# Side-chain changes in a nanobody against a Sphingomonadales carrier domain

The target was a carrier domain-containing protein from Sphingomonadales.

Target sequence: MTREDVYAKLEPIFRELFDQYNGPITDELTANDVEQWDSLGHVQLVVALEQECGVRCAPQEVTGLPDLGALVDLFAAKTQA

Starting nanobody, numbered sequentially along the chain rather than by an antibody scheme: QVQLQESGGGLVQAGGSLRLSCAASGSTSSIAKMGWYRQAPGKEREFVAAIGRSGRTKYADSVKGRFTISRDNAKNTVYLQMNSLKPEDTAVYYCAVDGGLATKEIYWGQGTQVTVSS

Predicted structure:
Amino acid sequence: MTREDVYAKLEPIFRELFDQYNGPITDELTANDVEQWDSLGHVQLVVALEQECGVRCAPQEVTGLPDLGALVDLFAAKTQA
Amino acid sequence: QVQLQESGGGLVQAGGSLRLSCAASGSTSSIAKMGWYRQAPGKEREFVAAIGRSGRTKYADSVKGRFTISRDNAKNTVYLQMNSLKPEDTAVYYCAVDGGLATKEIYWGQGTQVTVSS
């Protein structure tokens, strides 16, 4: 999947989980930009995206990522393996 | 934990220039946006500039064209080049660093005083 393909799957998940966030979904986004994005919300986002993309990430791969763009890059790379 | 070390503040005449630096150390691999805020006496802290990992910048309208933010990813350091300084730029300038994707942590520096005399 390209980065754009990953964003296409991510956007509906993100809007459903964080339904009070009306801003753009961009590479620079972090939990600090989205009130509803707490620890549980993050786990739910990652699990839903894993299911949509048909991949699994090790906990260490998703821990310590700087921003949404890095998460998108991770999923794009995993779906090309 | 991320530790921030600010430098470069001081006293300068109107029309002059200063360059602020803020070096991040500690758990730096998760650092997202880096930026600057300022607070003048009796005023609320206000946004000045920010820069993302890819170099995308954002500026407050009051500083556009005069201030330039930049970032050295190898040193985990953010800079603020302040040109054409005005007395209204007088404030304590704070470095701010977003701690990463899944955290609510914002790390703040101790602040550095910038004073612009007329």

All structures and binding effects described here, however believable, were computed and not measured.

## Round 1: glycine 100 to alanine

Changing the binder's glycine 100 to alanine ranked lower than the starting design, which remained the template, the best design so far. In CDR3, Gly100 had only grazed the target's Thr30, Leu65 and Pro66. The new methyl group rested against target Gly64, but binder Asp98 lost its hydrogen bond to Asn32 and its packing against Thr30 and Asn32. Even a small side chain here apparently shifted the loop.

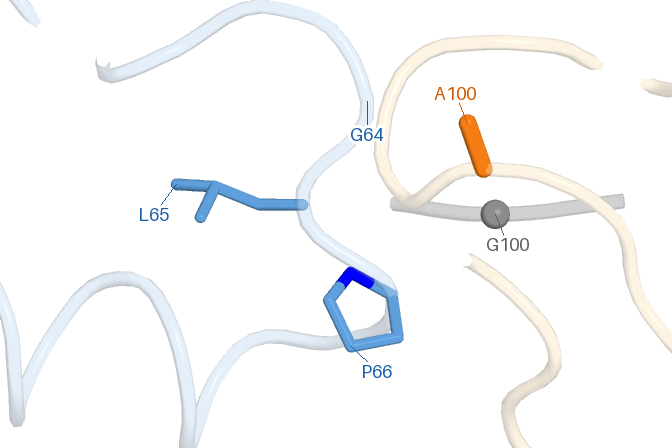
Glycine 100 to alanine near target Gly64, Leu65 and Pro66, with the old side chain in gray, the new in orange and target residues in blue, as in all close-ups. In every panel, a dashed line is a polar contact in that particular model; the discussion ignores those that don't recur across predictions.

## Round 2: glycine 100 to methionine

Methionine in place of the binder's Gly100 also underperformed in silico and was dropped. No reliable pose emerged, so its contacts could not be compared with glycine's light touch on the target. A long side chain may have been hard to accommodate here.

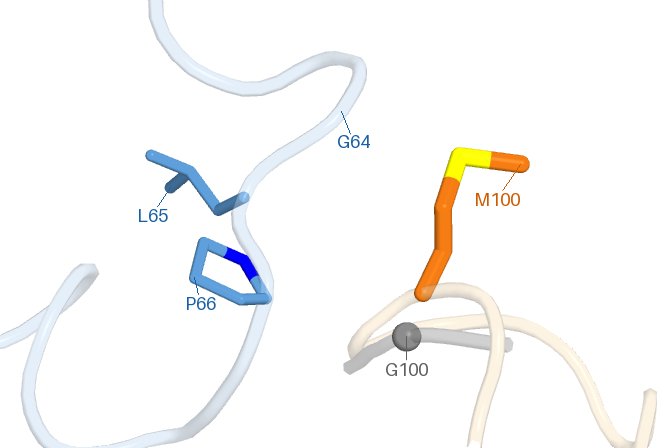
Glycine 100 to methionine, with target Gly64, Leu65 and Pro66.

## Round 3: aspartate 98 to asparagine

Changing aspartate 98 to asparagine in CDR3 left the ranking about level, and the template stayed. Asp98 had packed against and hydrogen-bonded to target Thr30 and Asn32. Asparagine, similar in shape but neutral, kept only the bond to Thr30, and the backbone of binder Thr103 and Glu105 also let go of Asn32. Neither the charge nor these particular bonds seemed essential in this design.

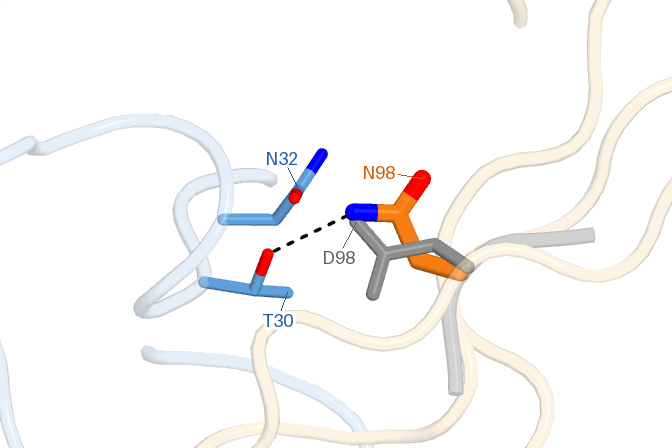
Aspartate 98 to asparagine, beside target Thr30 and Asn32.

## Round 4: serine 30 to glycine

Replacing serine 30 in CDR1 with glycine was predicted to impair binding, so serine stayed. It had lain against target Gly64, whereas glycine merely brushed the loop from Gly64 to Pro66. Binder Thr103 also lost its backbone hydrogen bond to target Asn32. A target glycine leaves its backbone exposed, and the binder probably benefited from a side chain to cover it.

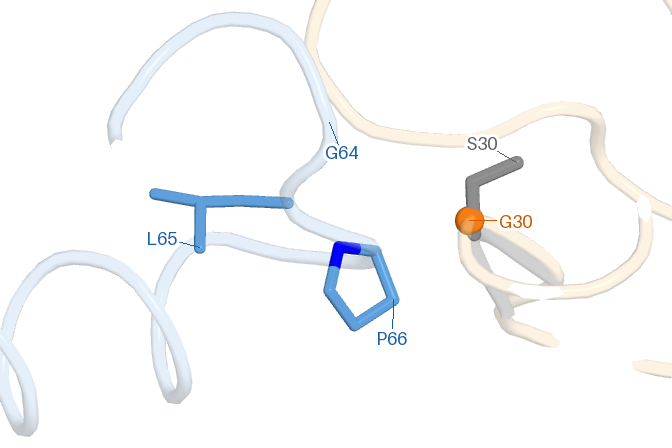
Serine 30 to glycine, facing target Gly64, Leu65 and Pro66.

## Round 5: glycine 52 to alanine and aspartate 98 to glutamate

Together, glycine 52 to alanine and aspartate 98 to glutamate outperformed the template in silico, and both were carried forward. In CDR2, Gly52 had made no lasting target contact, and alanine just reached target Glu28. Glu98 kept aspartate's packing against target Thr30 and Asn32 and its hydrogen bond to Thr30, but not the bond to Asn32. It also brought its negative charge near target Asp33, while binder Thr103 and Glu105 lost their backbone bonds to Asn32. The contacts offered no clear reason for the gain, and this round could not assign it to either change.

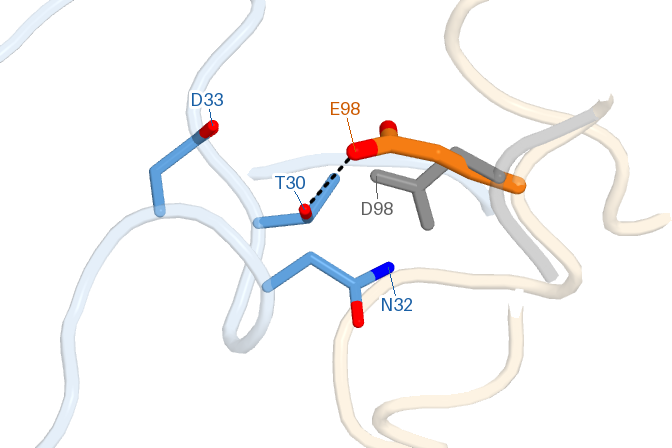
Aspartate 98 to glutamate, with target Thr30, Asn32 and Asp33.

## Round 6: glycine 100 to histidine

Changing the binder's glycine 100 to histidine ranked far lower and was discarded. Where glycine had skimmed the target, histidine packed against target Gly64 and hydrogen-bonded to its backbone. Binder Arg56 also gained packing against target Glu28. These added contacts did not explain the drop, which may have reflected a need for glycine's small size or backbone freedom.

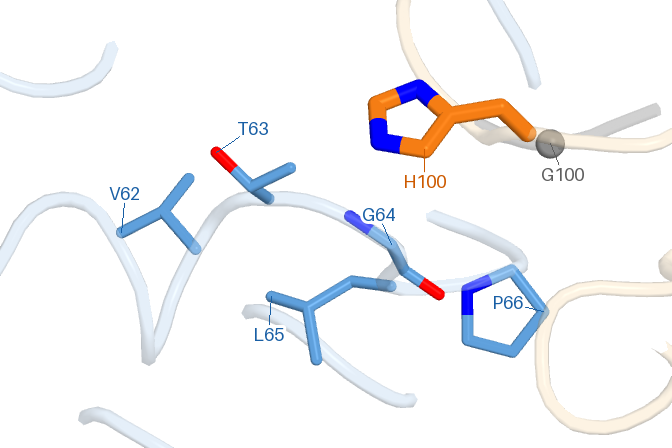
Glycine 100 to histidine, along the target stretch from Val62 to Pro66.

## Round 7: leucine 101 to phenylalanine

With leucine 101 changed to phenylalanine, the nanobody was predicted to bind much worse, and leucine was retained. This CDR3 residue had nestled among target Trp37, His42, Leu65, Asp67, Leu68 and Leu71, its backbone hydrogen-bonded to that of Ala31, Leu65 and Pro66. Phenylalanine preserved those bonds and most of the packing, adding Thr30 and Pro66 but losing Leu68. Binder Ala52 also settled against target Glu28. The flat, rigid ring probably fitted this largely hydrophobic pocket less well than a branched aliphatic chain.

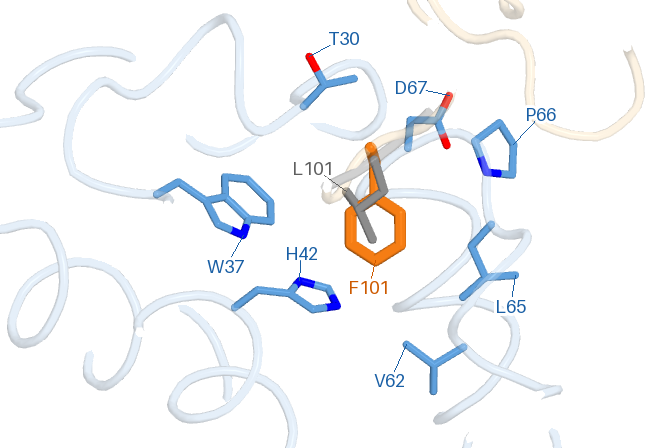
Leucine 101 to phenylalanine, among target residues including Trp37, His42, Leu65 and Pro66.

## Round 8: alanine 102 to proline

Alanine 102 to proline, in CDR3, was expected to make little difference and was not adopted. Alanine had rested on target His42, and proline touched both His42 and Ser39. Binder Leu101 gained packing against target Thr30 and Ala31, and binder Ser30 traded its packing on Gly64 for a hydrogen bond to that residue's backbone. Meanwhile, binder Lys33 lost its bond to the backbone of target Glu28, and binder Glu98 no longer lay close to Asp33. The gains and losses may have canceled.

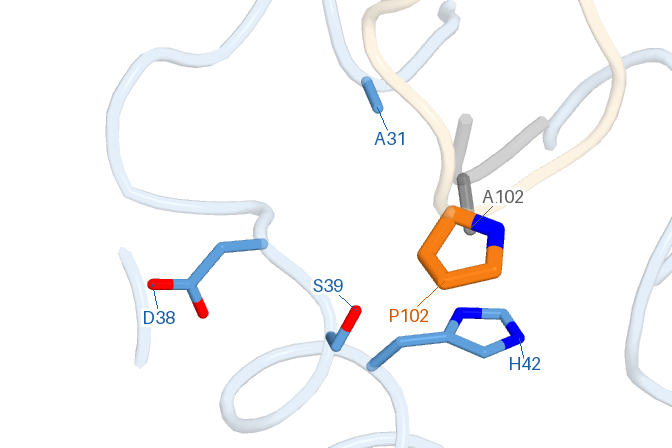
Alanine 102 to proline, near target Ala31, Asp38, Ser39 and His42.

## Round 9: isoleucine 106 to threonine

Changing isoleucine 106 to threonine was expected to hurt, so the template was kept. Both side chains made only glancing contact with target Asn32, leaving the result unexplained by the interface. The larger, nonpolar isoleucine may have helped support CDR3 itself.

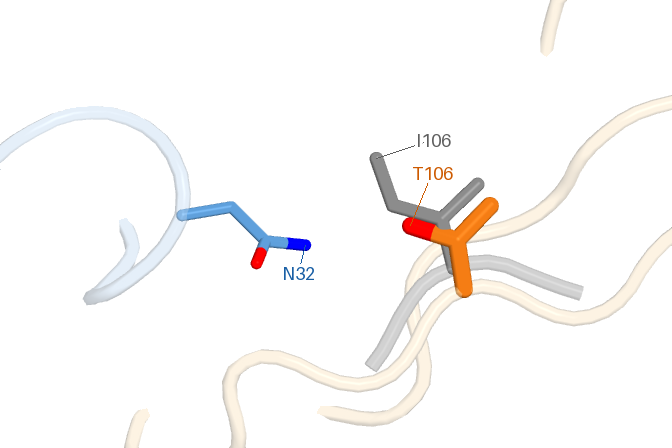
Isoleucine 106 to threonine, beside target Asn32.

## Round 10: serine 30 to valine

Changing the binder's serine 30 to valine was predicted to improve binding, and this design became the template. Valine lay against target Gly64 just as serine had, with no new partners. Its branched, nonpolar side chain plausibly covered that patch more fully. This reading fitted round 4, where removing the side chain had lowered the ranking.

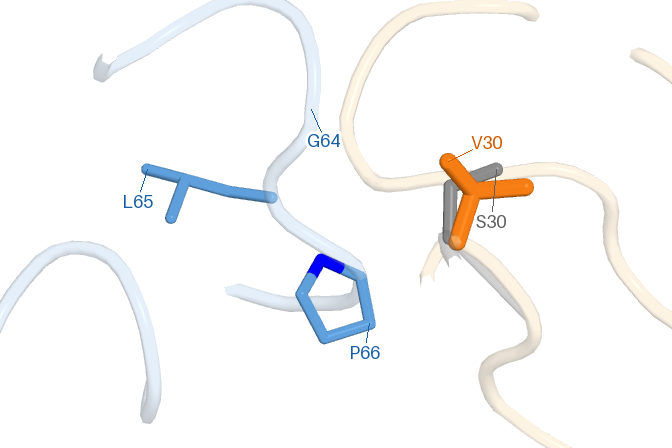
Serine 30 to valine, facing target Gly64, Leu65 and Pro66.

## Round 11: glycine 100 to isoleucine

Isoleucine in place of the binder's Gly100 underperformed badly in silico and was set aside. Glycine had lightly touched target Thr30, Leu65 and Pro66, but the variant could not be placed on the target with confidence. Branching next to the backbone restricts a loop's shape, which may have been costly right beside the buried binder Leu101.

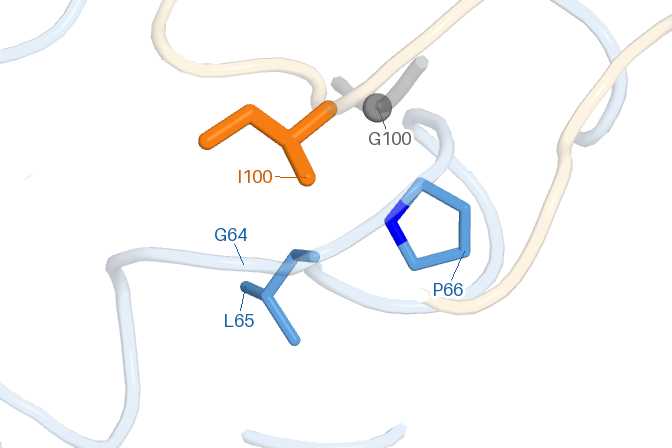
Glycine 100 to isoleucine, with target Gly64, Leu65 and Pro66.

## Round 12: alanine 32 to glycine

Changing alanine 32 to glycine in CDR1 ranked higher and gave a new template. Alanine had pressed against target Pro66, which glycine only grazed, while the neighboring binder Lys33 gained packing against target Glu28. Removing the methyl group may have let CDR1 settle more comfortably. A lost contact, in other words, did not have to mean a poorer prediction.

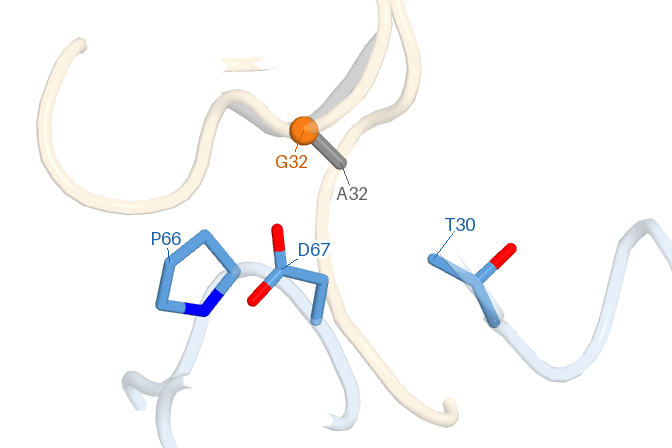
Alanine 32 to glycine, near target Thr30, Pro66 and Asp67.

## Round 13: threonine 103 to isoleucine

With threonine 103 changed to isoleucine, the design was predicted to bind worse and was not kept. In the template, this CDR3 threonine had no persistent target contact. Ile103 made a hydrogen bond to target Asn32 through its backbone, but binder Ile106 lost its packing against the same residue. The nonpolar side chain found no target surface to bury itself against, which may have favored the more polar threonine.

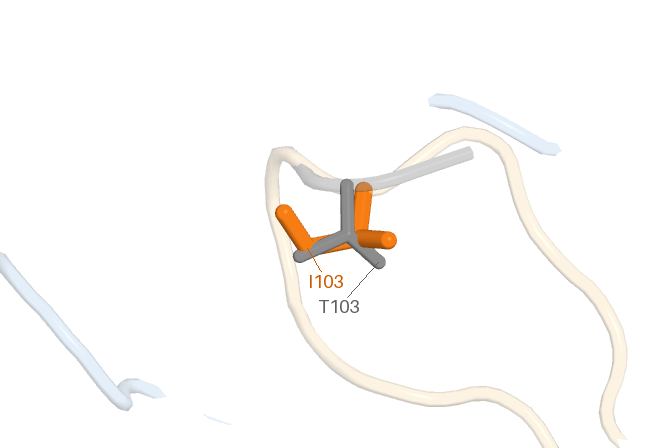
Threonine 103 to isoleucine, with no target residue near enough to be shown.

## Round 14: lysine 58 to histidine and threonine 103 to isoleucine

Combining lysine 58 to histidine with threonine 103 to isoleucine ranked far below the template, and neither was carried forward. Neither original residue had held a steady target contact. His58, in CDR2, hydrogen-bonded to target Glu28, while Ile103 brushed Ala31 and Asn32. Binder Lys104 gained packing against target Trp37 but lost its bond to the backbone of Ala31, and binder Ile106 again came away from Asn32. Since Ile103 alone had cost less, the further drop pointed to His58 or to the pairing. Losing a positive charge against this acidic target was one possible cause.

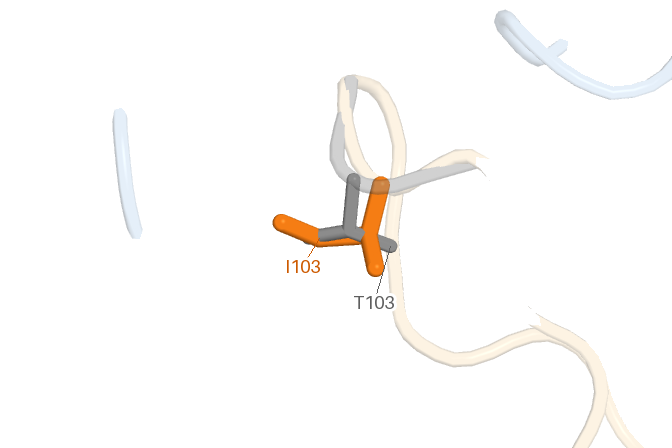
Threonine 103 to isoleucine, without target residues because none lay close enough.

## Round 15: glutamate 98 to aspartate

Returning the binder's glutamate 98 to aspartate was predicted to impair binding severely, so glutamate stayed. In this template, both residues hydrogen-bonded to target Thr30 and Asn32 and packed against Thr30. Aspartate even avoided the nearby like charge of target Asp33, although binder Lys33 lost its packing against Glu28. The longer glutamate may have reached its partners with less strain. Because Ala52 remained in place, this round isolated a benefit of Glu98, at least in this template.

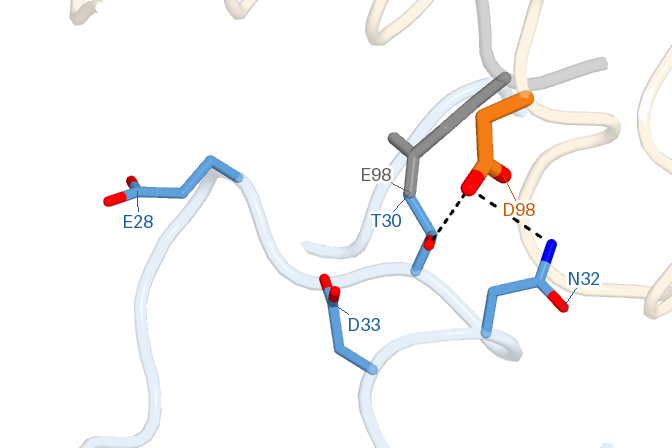
Glutamate 98 to aspartate, with target Glu28, Thr30, Asn32 and Asp33.

## Round 16: lysine 104 to isoleucine

Changing lysine 104 to isoleucine in CDR3 was expected to hurt greatly and was rejected. Lysine had packed against target Ala31 and hydrogen-bonded to the backbone of Ala31, Val34, Glu35 and Trp37. Backbone carbonyl oxygens are natural partners for a lysine's charged amino group, and isoleucine has no equivalent. The variant gave no dependable pose, consistent with the loss of an anchor.

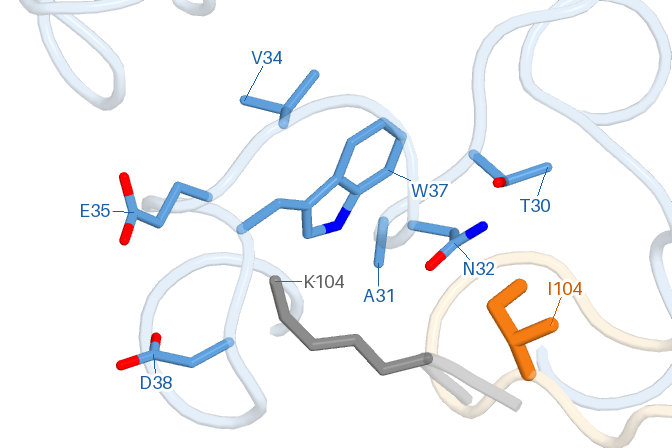
Lysine 104 to isoleucine, beside target residues including Ala31, Val34, Glu35 and Trp37.

## Round 17: glutamate 98 to glutamine and alanine 102 to tyrosine

Glutamate 98 to glutamine, made together with alanine 102 to tyrosine, underperformed by a wide margin in silico, leaving the template unchanged. Binder Glu98 had bonded to target Thr30 and Asn32, and binder Ala102 had sat against His42. The variant's pose was too uncertain to read. Tyrosine might have crowded His42, or glutamine might have disturbed the polar contacts, but the two effects could not be separated.

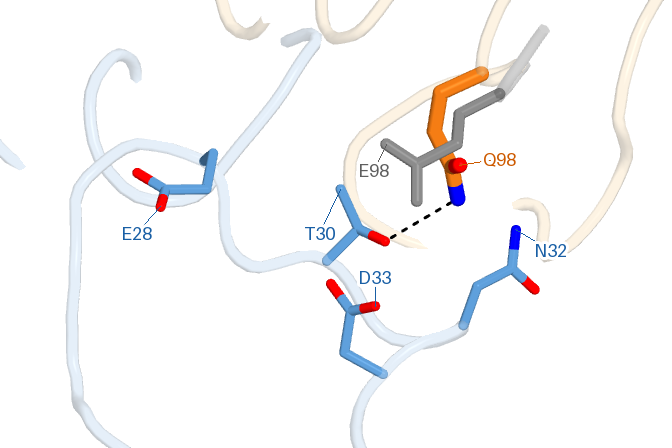
Glutamate 98 to glutamine, with target Glu28, Thr30, Asn32 and Asp33.

## Round 18: glycine 100 to threonine

Threonine in place of the binder's Gly100 was predicted to bind much worse and was dropped. Glycine had skimmed target Thr30, Asn32, Leu65 and Pro66, whereas threonine leaned on Gly64. Binder Val30 lost its own contact with Gly64, binder Lys33 its bond to the backbone of Glu28, and binder Glu98 its packing against Thr30. The side chain apparently displaced useful contacts in both CDR1 and CDR3.

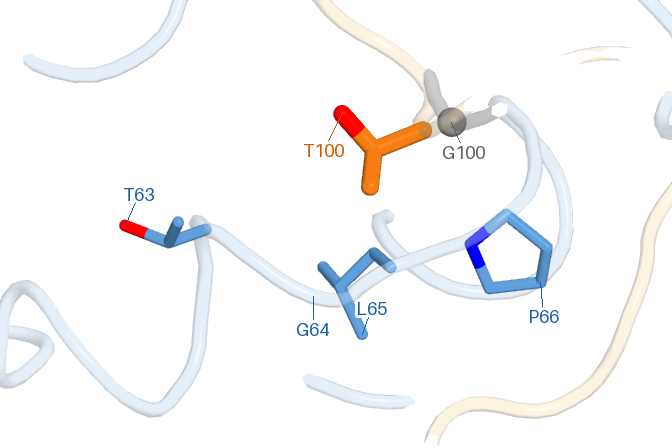
Glycine 100 to threonine, along the target stretch from Thr63 to Pro66.

## The final design and what the target wants

The best design was the template from round 12, which ranked far above the start and had a confidently predicted interface. It carried serine 30 to valine, alanine 32 to glycine, glycine 52 to alanine and aspartate 98 to glutamate.

Final sequence: QVQLQESGGGLVQAGGSLRLSCAASGSTSVIGKMGWYRQAPGKEREFVAAIARSGRTKYADSVKGRFTISRDNAKNTVYLQMNSLKPEDTAVYYCAVEGGLATKEIYWGQGTQVTVSS

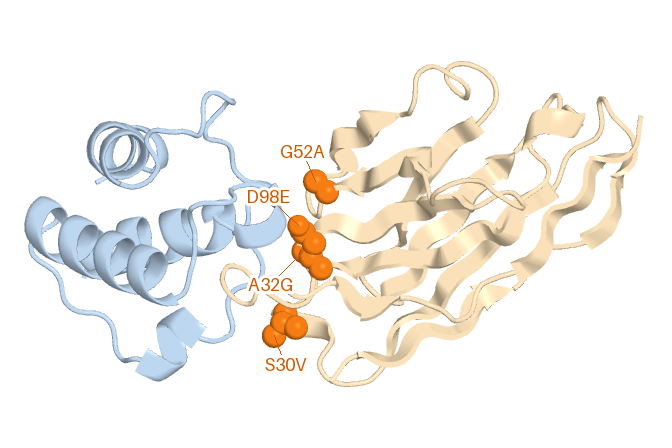
The whole final complex, with the target in pale blue, the binder in pale orange and side chains that differ from the start as orange spheres.

The predictions favored a binder anchored through CDR3. Position 101 called for leucine in the pocket around target Trp37, His42, Leu65, Leu68 and Leu71, and position 104 for lysine against the target backbone at Ala31, Val34, Glu35 and Trp37. Glutamate was preferred at 98, bonding to target Thr30 and Asn32 despite the nearby Asp33. Position 100 did best as glycine, since every replacement, small or large, polar or nonpolar, ranked lower. Compact alanine or proline suited 102, beside target His42.

In CDR1, the predictions favored valine at 30 to cover target Gly64 and glycine at 32 beside Pro66. Binder Lys33, Arg53 and Arg56 formed salt bridges with target Asp33, Asp67 and Glu28, respectively. These basic residues matched the acidic surface, though none was varied, and the contribution of binder Ala52 was never isolated.

The predictions argued against any of the side chains tried at binder position 100, phenylalanine at 101, isoleucine at 103 or 104, threonine at 106, glycine at 30 and a return to aspartate at 98. Extra contacts alone were a poor guide, and the favored designs combined modest adjustments with the Leu101 and Lys104 anchors left intact.